Scientist: How does a small protein hold on to a surface where greasy side chains sit among charged ones, spread over a helix, a sheet and nearby loops? Covering hydrocarbon is favorable, but stripping water from a charge is costly unless it finds a partner. That is the problem at this site on a methyltransferase domain-containing protein from Sordariomycetes fungi.

The target, possibly one domain of the full protein, is: MHHFGCVTPSHEALEVLRILAHGRPVVDVGSGNGYWSFMLRRYGLTVHSIDNMQSVWRVVWIADTVVADGAKWLMQKAQGGQGMVLLLVYPVVGSGPAHGLFTRSLLKAFKGDTLAVVGTQNSNGFTGFRDMPMDAFMARHHAHEWTKVVHIALPSFAAKDEALFIFERRSTAAGRHD

The starting minibinder, 78 residues long, is: MSELERFLKRFGIPVADRRARPAADRGAARPPDEVVLSPELLREAIELAREQRDDSPFNIELYITRRGRLILFAWPRR

Co-folded model of the target and the binder:
């Protein structure tokens, strides 16, 4: 919800996603109330909105959210998301031994080449990895596979310090240009 | 002149070393040169960053500030 410090897409974020997608559909996993999907569609992108609907939303922006587990949907319905852009807006922050499991399972299931993640760029605990922002997590654990190519600071409440991070898969770029 | 240097000259894009200036967006009173974002510039910058991911001598990252200004971070891959 953008009224209460939820991150909203800027024009620059939407335009970069439109250009970078280059006609590929976006799969918005954990789409919540659907606002990012709604705005991306207004910019002309094809968007598949997937949420397991474990949260209750006061405002719903789209009517066609697929109720499913994101990793299962990717594997069973989308061939792992090949030819798609994966979007994760504030992937679930877990505590305890399941720390970041949602995001890690999606990274394992996703076979496409472009990953876009919205989250904090400070260590405030609103990421899928508790005290590590997503770009720091990817640089630390996935630099051999993923390179950050775009970093967009987003409008946010002072304490949140949100950004959009866009990663491209390294192995696909190195050997298979088309 | 390298492909990166030709691109920077063509568009007048300010370049910062990400390792040397991690806080350029936060603490800069003014970036060295402002670049007006256009769809054409944004497209070219994105393609340059994508094409240079794995076999380029440079790492390239597009950074867009809260004020909507483009900064191209470029640093040697090694």
């Amino acid at each position: 919800m953008h009224h209460f410090g939820c991150v909203t897409p800027s024009h620059e974020a939407l335009e970069v996603l439109r250009i970078l997608a280059h006609g590929r559909p976006v799969v918005d996993v954990g789409s919540g109330n659907g606002y990012w999907s709604f705005m991306l569609r207004r910019y002309g992108l094809t968007v598949h909105s997937i949420d397991n609907m474990q949260s209750v939303w006061r405002v719903v922006w789209i009517a066609d959210t697929v109720v499913a587990d994101g990793a299962k949907w990717l594997m069973q319905k989308a061939q792992g998301g090949q030819g798609m852009v994966l979007l994760l807006v504030y992937p679930v922050v877990g505590s305890g031994p399941a720390h970041g499991l949602f995001t890690r399972s999606l990274l394992k299931a996703f076979k496409g080449d472009t990953l876009a993640v919205v989250g904090t760029q400070n260590s405030n605990g609103f990421t899928g990895f508790r005290d590590m922002p997503m770009d720091a997590f990817m640089a630390r654990h996935h630099a051999h596979e993923w390179t950050k190519v775009v970093h967009i600071a987003l409008p946010s409440f002072a304490a949140k310090d949100e950004a959009l991070f866009i990663f491209e898969r390294r192995s696909t770029a190195a050997g298979r240009h088309d | 002149m390298s492909e990166l240097e030709r691109f920077l000259k063509r568009f007048g894009i300010p370049v910062a070393d990400r390792r040397a200036r991690p806080a350029a967006d936060r603490g800069a009173a003014r970036p060295p040169d402002e670049v007006v974002l256009s769809p054409e510039l944004l497209r070219e910058a994105i393609e340059l960053a994508r094409e240079q991911r794995d076999d380029s001598p440079f790492n390239i990252e597009l950074y867009i500030t809260r004020r909507g200004r483009l900064i191209l971070f470029a640093w040697p891959r090694r």

Colleague: All the structures and binding outcomes here are computed predictions, with no measurement behind them. In the starting model, the binder's second helix lies against target V16, I19 and L20. Its first strand pairs with the target strand running from K148 to A153, and salt bridges flank these contacts.

Scientist: Each substitution is in the binder, and each variant is compared with the working design, the best so far. What does R66K do?

Colleague: Predicted binding is unchanged. Binder R66 sits in a loop, resting against target A153 and forming a salt bridge with target D161. Lysine, also long and positive, does both jobs, although binder L42 loses touch with target E15. With no gain, the working design keeps arginine.

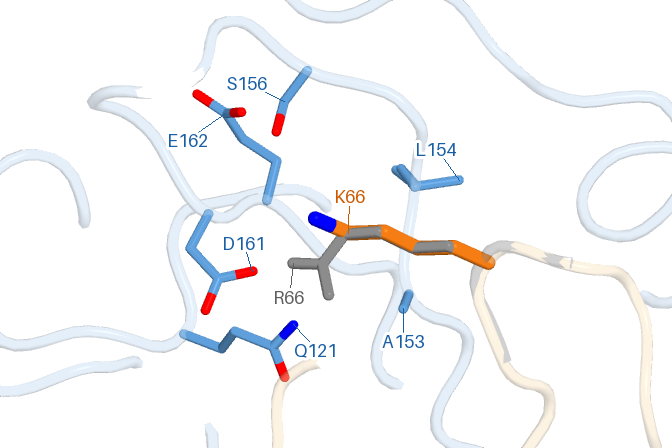
R66K is shown near target A153, L154, S156 and D161, with the old side chain in gray, the new one in orange and target residues in blue. Dashes in these pictures mark polar contacts in a single prediction; a bond that most other predictions lack is treated as absent in the text.

Scientist: And L62I, in the first strand?

Colleague: It is predicted to be tolerated, without any advantage. Either residue hydrogen-bonds through its backbone to target V149 and H151 and lies against V150. Isoleucine suits strands and is just as greasy, which may explain the even result. Elsewhere, binder D54 gains a hydrogen bond to target S171, while binder R50 loses its salt bridge to target E168. Leucine stays.

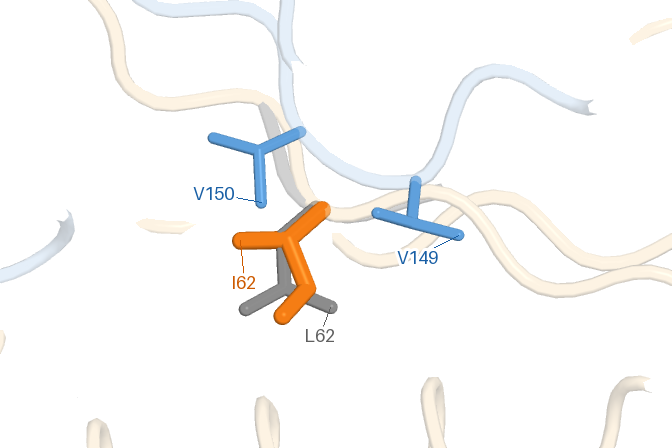
L62I is shown beside target V149 and V150.

Scientist: What about D25H/R53K/I64L?

Colleague: That variant is far less likely to bind, by the model, and is dropped. Binder D25 has no lasting target contact, R53 pairs with target E168, and I64 fits against target E12 and I152 while its backbone bonds to H151 and A153. After the substitutions, the model cannot place the binder reliably. Leucine's different branching might disturb the strand's fit, but the cause could lie with any of the three.

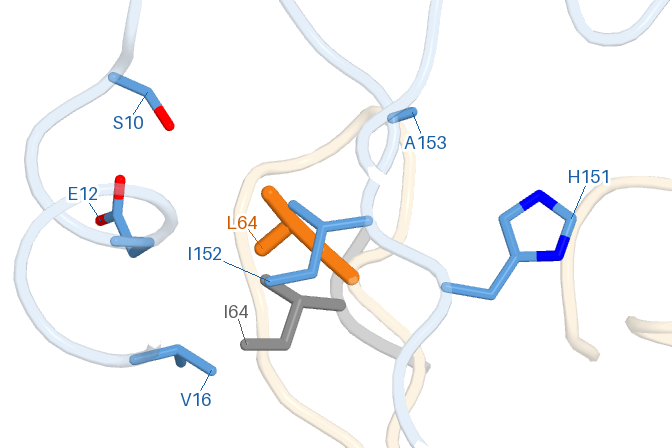
I64L is shown among target E12, V16, H151, I152 and A153.

Scientist: How does R18H fare?

Colleague: Computed binding holds level, so it is not adopted. Binder R18, in a loop, lies near the like charge of target K148. Histidine is mostly neutral and makes no persistent contact, and the bond from binder D54 to target S171 appears again. The repulsion presumably costs little where water can screen it.

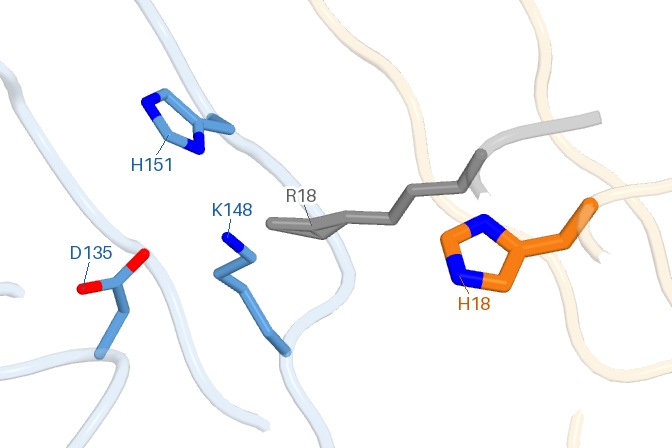
R18H is shown with target D135, K148 and H151.

Scientist: What happens with R53A/Y63H/G68S?

Colleague: Predicted affinity is much higher, and this becomes the working design. In the binder's second helix, R53A gives up the salt bridge to target E168, leaving an alanine that just grazes T147 and E168. At binder position 63, histidine lies against target H151 as tyrosine did. In the second strand, G68 hardly reaches target E12, whereas serine hydrogen-bonds to it. Binder R66 also gains a hydrogen bond to the backbone of target L154.

Scientist: Does the serine account for it?

Colleague: Its hydroxyl is a good partner for a carboxylate, but the substitutions arrive together, so none can take the credit. We can infer that the bridge from binder position 53 is dispensable in this combination.

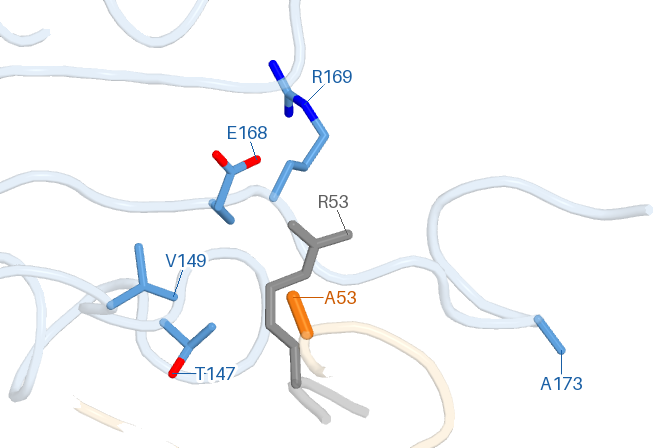
R53A is shown near target T147, V149 and E168.

Scientist: What does R66V do to that design?

Colleague: Computed binding goes down sharply. Binder R66 now hydrogen-bonds to target S156 and the L154 backbone, as well as pairing with D161. Valine keeps only the contact with target A153, being short and uncharged. Since lysine is tolerated in the starting design, reach and positive charge seem to be what count. Arginine stays.

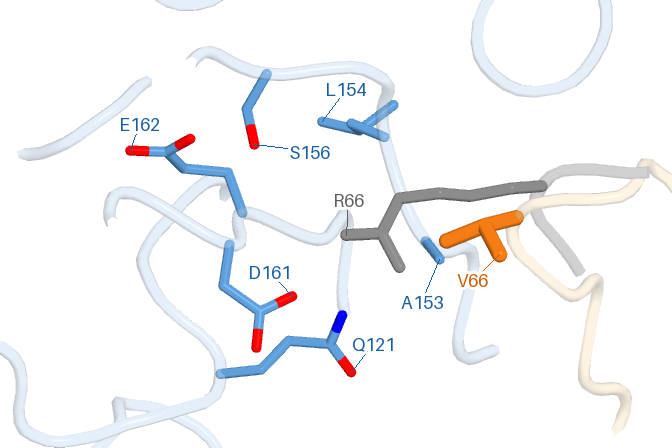
R66V is shown with target A153, L154, S156 and D161.

Scientist: And D54E/I64V/R66S?

Colleague: The combination is predicted to be severely damaging, and is set aside. No dependable arrangement of the complex emerges. Glutamate lengthens binder D54, which touches target S171 and bonds to its backbone. Valine trims the side chain that meets target E12 and I152, and serine cannot form a salt bridge with target D161. That last loss is a reasonable suspect given R66V, though it is not isolated here.

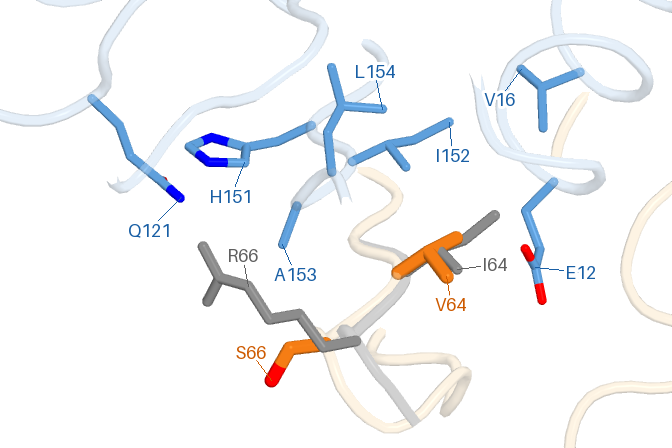
I64V and R66S are shown with target E12, H151, I152, A153 and L154.

Scientist: What about A49V, in the second helix?

Colleague: Predicted binding is improved, and the valine joins the working design. Binder A49 only brushes target V149, while the larger valine settles against it. Binder E61 now touches target V149 too, though binder L42 loses contact with target I19. The added methyl groups probably fill a gap and shield more hydrocarbon from water.

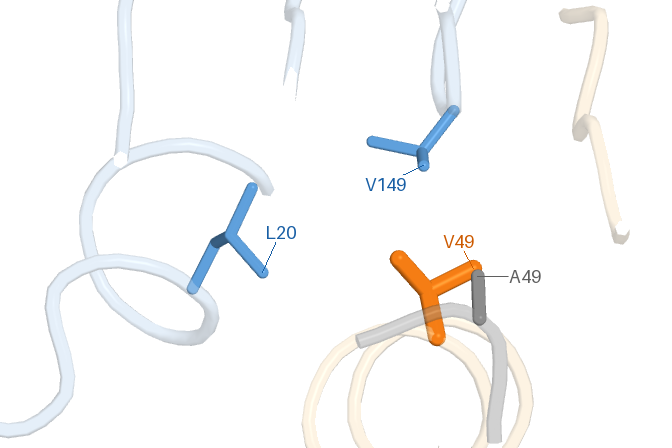
A49V is shown beside target L20 and V149.

Scientist: How does I46K turn out?

Colleague: The binder becomes much less likely to bind, by the model. Binder I46 nestles from the second helix against target V16, I19 and L20, and with lysine the complex has no trustworthy placement. Those target side chains offer nothing to compensate a charge, so burying one there is probably too costly. Isoleucine is retained.

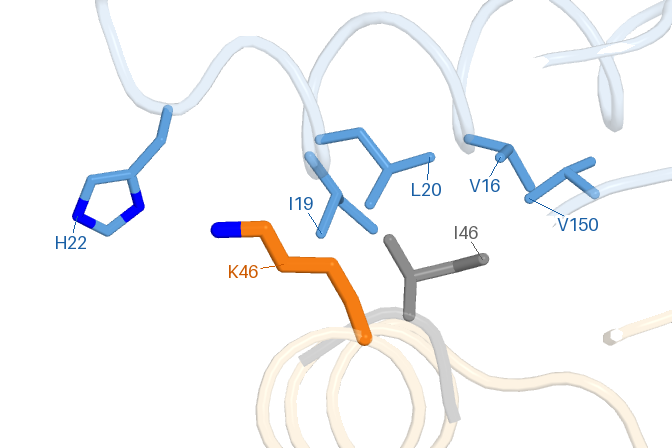
I46K is shown among target V16, I19, L20, H22 and V150.

Scientist: And A24R?

Colleague: Predicted affinity is about the same. This binder loop position has no steady contact with the target as either alanine or arginine, so the new charge apparently has little to act on. The working design keeps alanine.

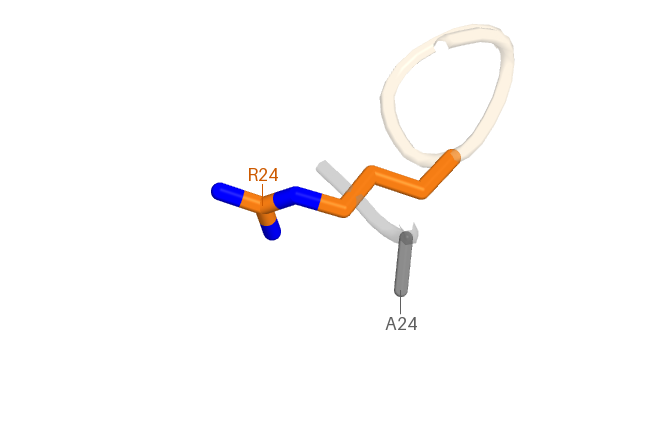
A24R is shown with the old binder laid onto the new pose and no target residue close enough to be drawn.

Scientist: What comes of R26P/I46K/D54E?

Colleague: Computed binding falls a long way, and none of these is kept. Binder R26 is a loop residue without a regular target partner, D54 rests on target S171, and I46 covers the target's greasy helix patch. The variant cannot be positioned with confidence. I46K has that effect alone, so this tells us little about the proline or glutamate.

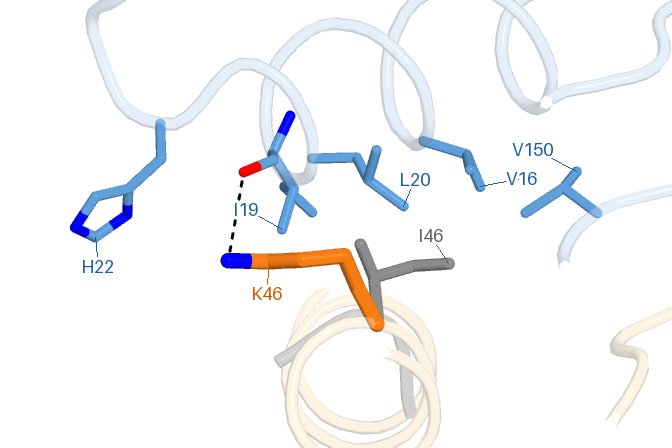
I46K is shown with target V16, I19, L20, H22 and V150.

Scientist: What does L62M do?

Colleague: It is predicted to be advantageous, and methionine is carried forward. The backbone hydrogen bonds to target V149 and H151 are the same before and after, so the contacts do not explain the gain. An unbranched, flexible side chain might fit more comfortably than leucine or isoleucine, but that is conjecture.

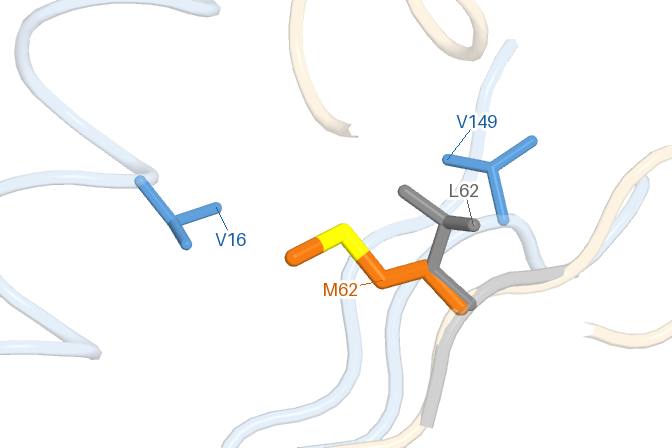
L62M is shown near target V16 and V149.

Scientist: With methionine in place, what does I46K do?

Colleague: Predicted binding is again greatly reduced, so isoleucine remains. Replacing the side chain that covers target V16, I19 and L20 leaves the model unsure where the binder sits. The gain on the strand evidently cannot offset a charge at this patch.

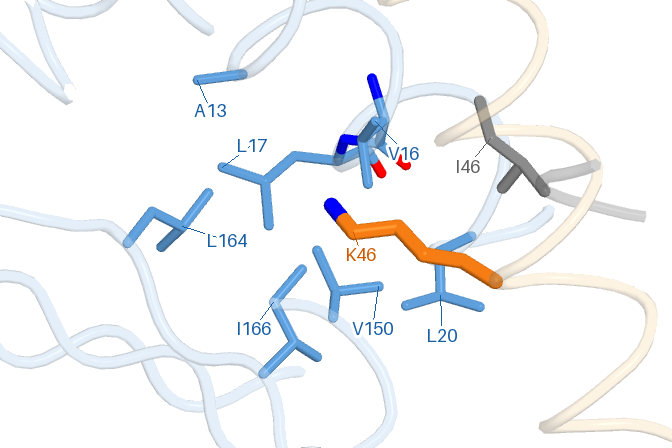
I46K is shown with the variant laid onto the earlier design's pose, near target V16, L17, L20, V150 and I166.

Scientist: And R10K, in the first helix?

Colleague: Predicted affinity is lower, and arginine stays. Neither side chain holds a contact with the target, so the interface offers no explanation. An effect on the binder's own fold is possible.

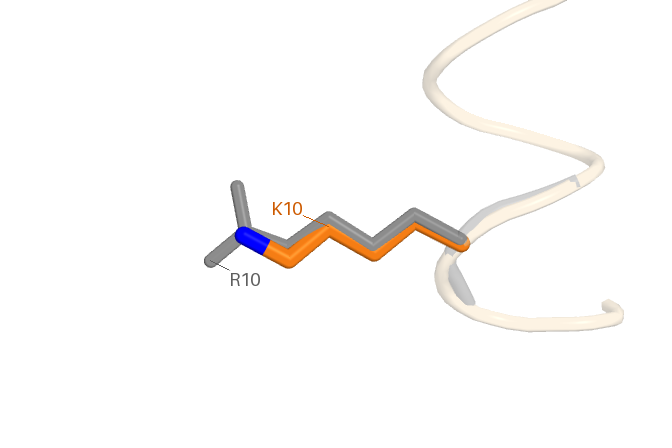
R10K is shown with no target residue close enough to be drawn.

Scientist: How about D54E/M62L/R66S?

Colleague: Computed binding drops steeply, and the working design stands. Binder D54 just skims target S171 and H177, and glutamate keeps no stable contact. Leucine at binder position 62 preserves the strand pairing but undoes a favorable substitution. Serine at 66 loses the salt bridge to target D161 and scarcely reaches A153. Binder L37 gains a contact with target E12, apparently too little to compensate. The changes at 62 and 66 could both contribute.

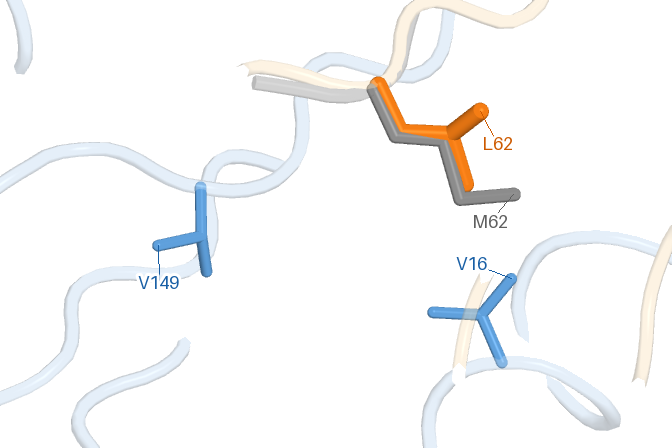
M62L is shown beside target V16 and V149.

Scientist: And I46K/D54E/I64V?

Colleague: By the model, this variant is far less likely to bind, and it is not kept. It charges the binder side chain facing target V16, I19 and L20, lengthens the one near S171, and shortens the one against E12 and I152. No convincing complex results. I46K could account for that alone, leaving the effects of D54E and I64V unresolved.

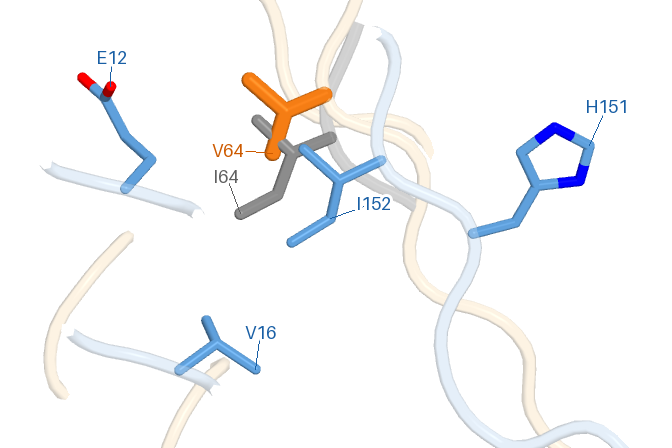
I64V is shown with target E12, V16, H151 and I152.

Scientist: Which design is best overall?

Colleague: The one carrying A49V/R53A/L62M/Y63H/G68S. Its predicted affinity is far higher than the starting design's, and its interface is modelled with confidence.

Its sequence is: MSELERFLKRFGIPVADRRARPAADRGAARPPDEVVLSPELLREAIELVREQADDSPFNIEMHITRRSRLILFAWPRR

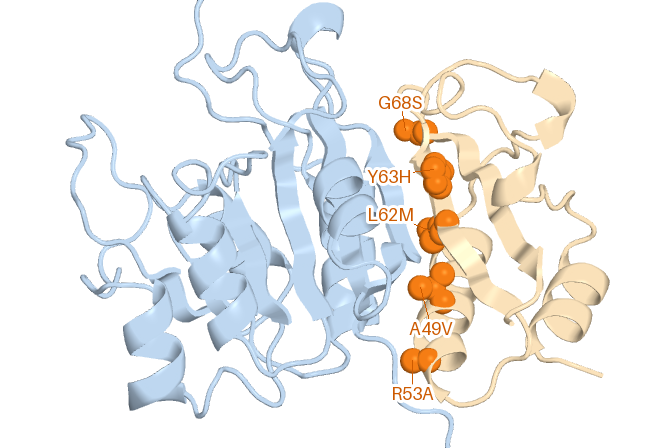
The final complex is shown with the target in pale blue, the binder in pale orange and the side chains that differ from the start as orange spheres.

Scientist: So what does this target want from a binder?

Colleague: The predictions favor a nonpolar helix face, with binder I46 against target V16, I19 and L20, and binder V49 against target V149. Beside it, they favor a strand whose backbone at binder positions 62 and 64 pairs with target V149, H151 and A153. Methionine does best of the residues tried at 62. Isoleucine remains at 64, though its replacements appear only in combinations.

Around that core, the model prefers a long, positive side chain at binder position 66 to meet target D161. The best design also pairs binder E61 with target K148 and binder S68 with target E12, and carries A53 and H63, but their individual worth is unknown. Above all, the predictions argue against putting a charge like lysine's at binder position 46, or a short, uncharged side chain at 66.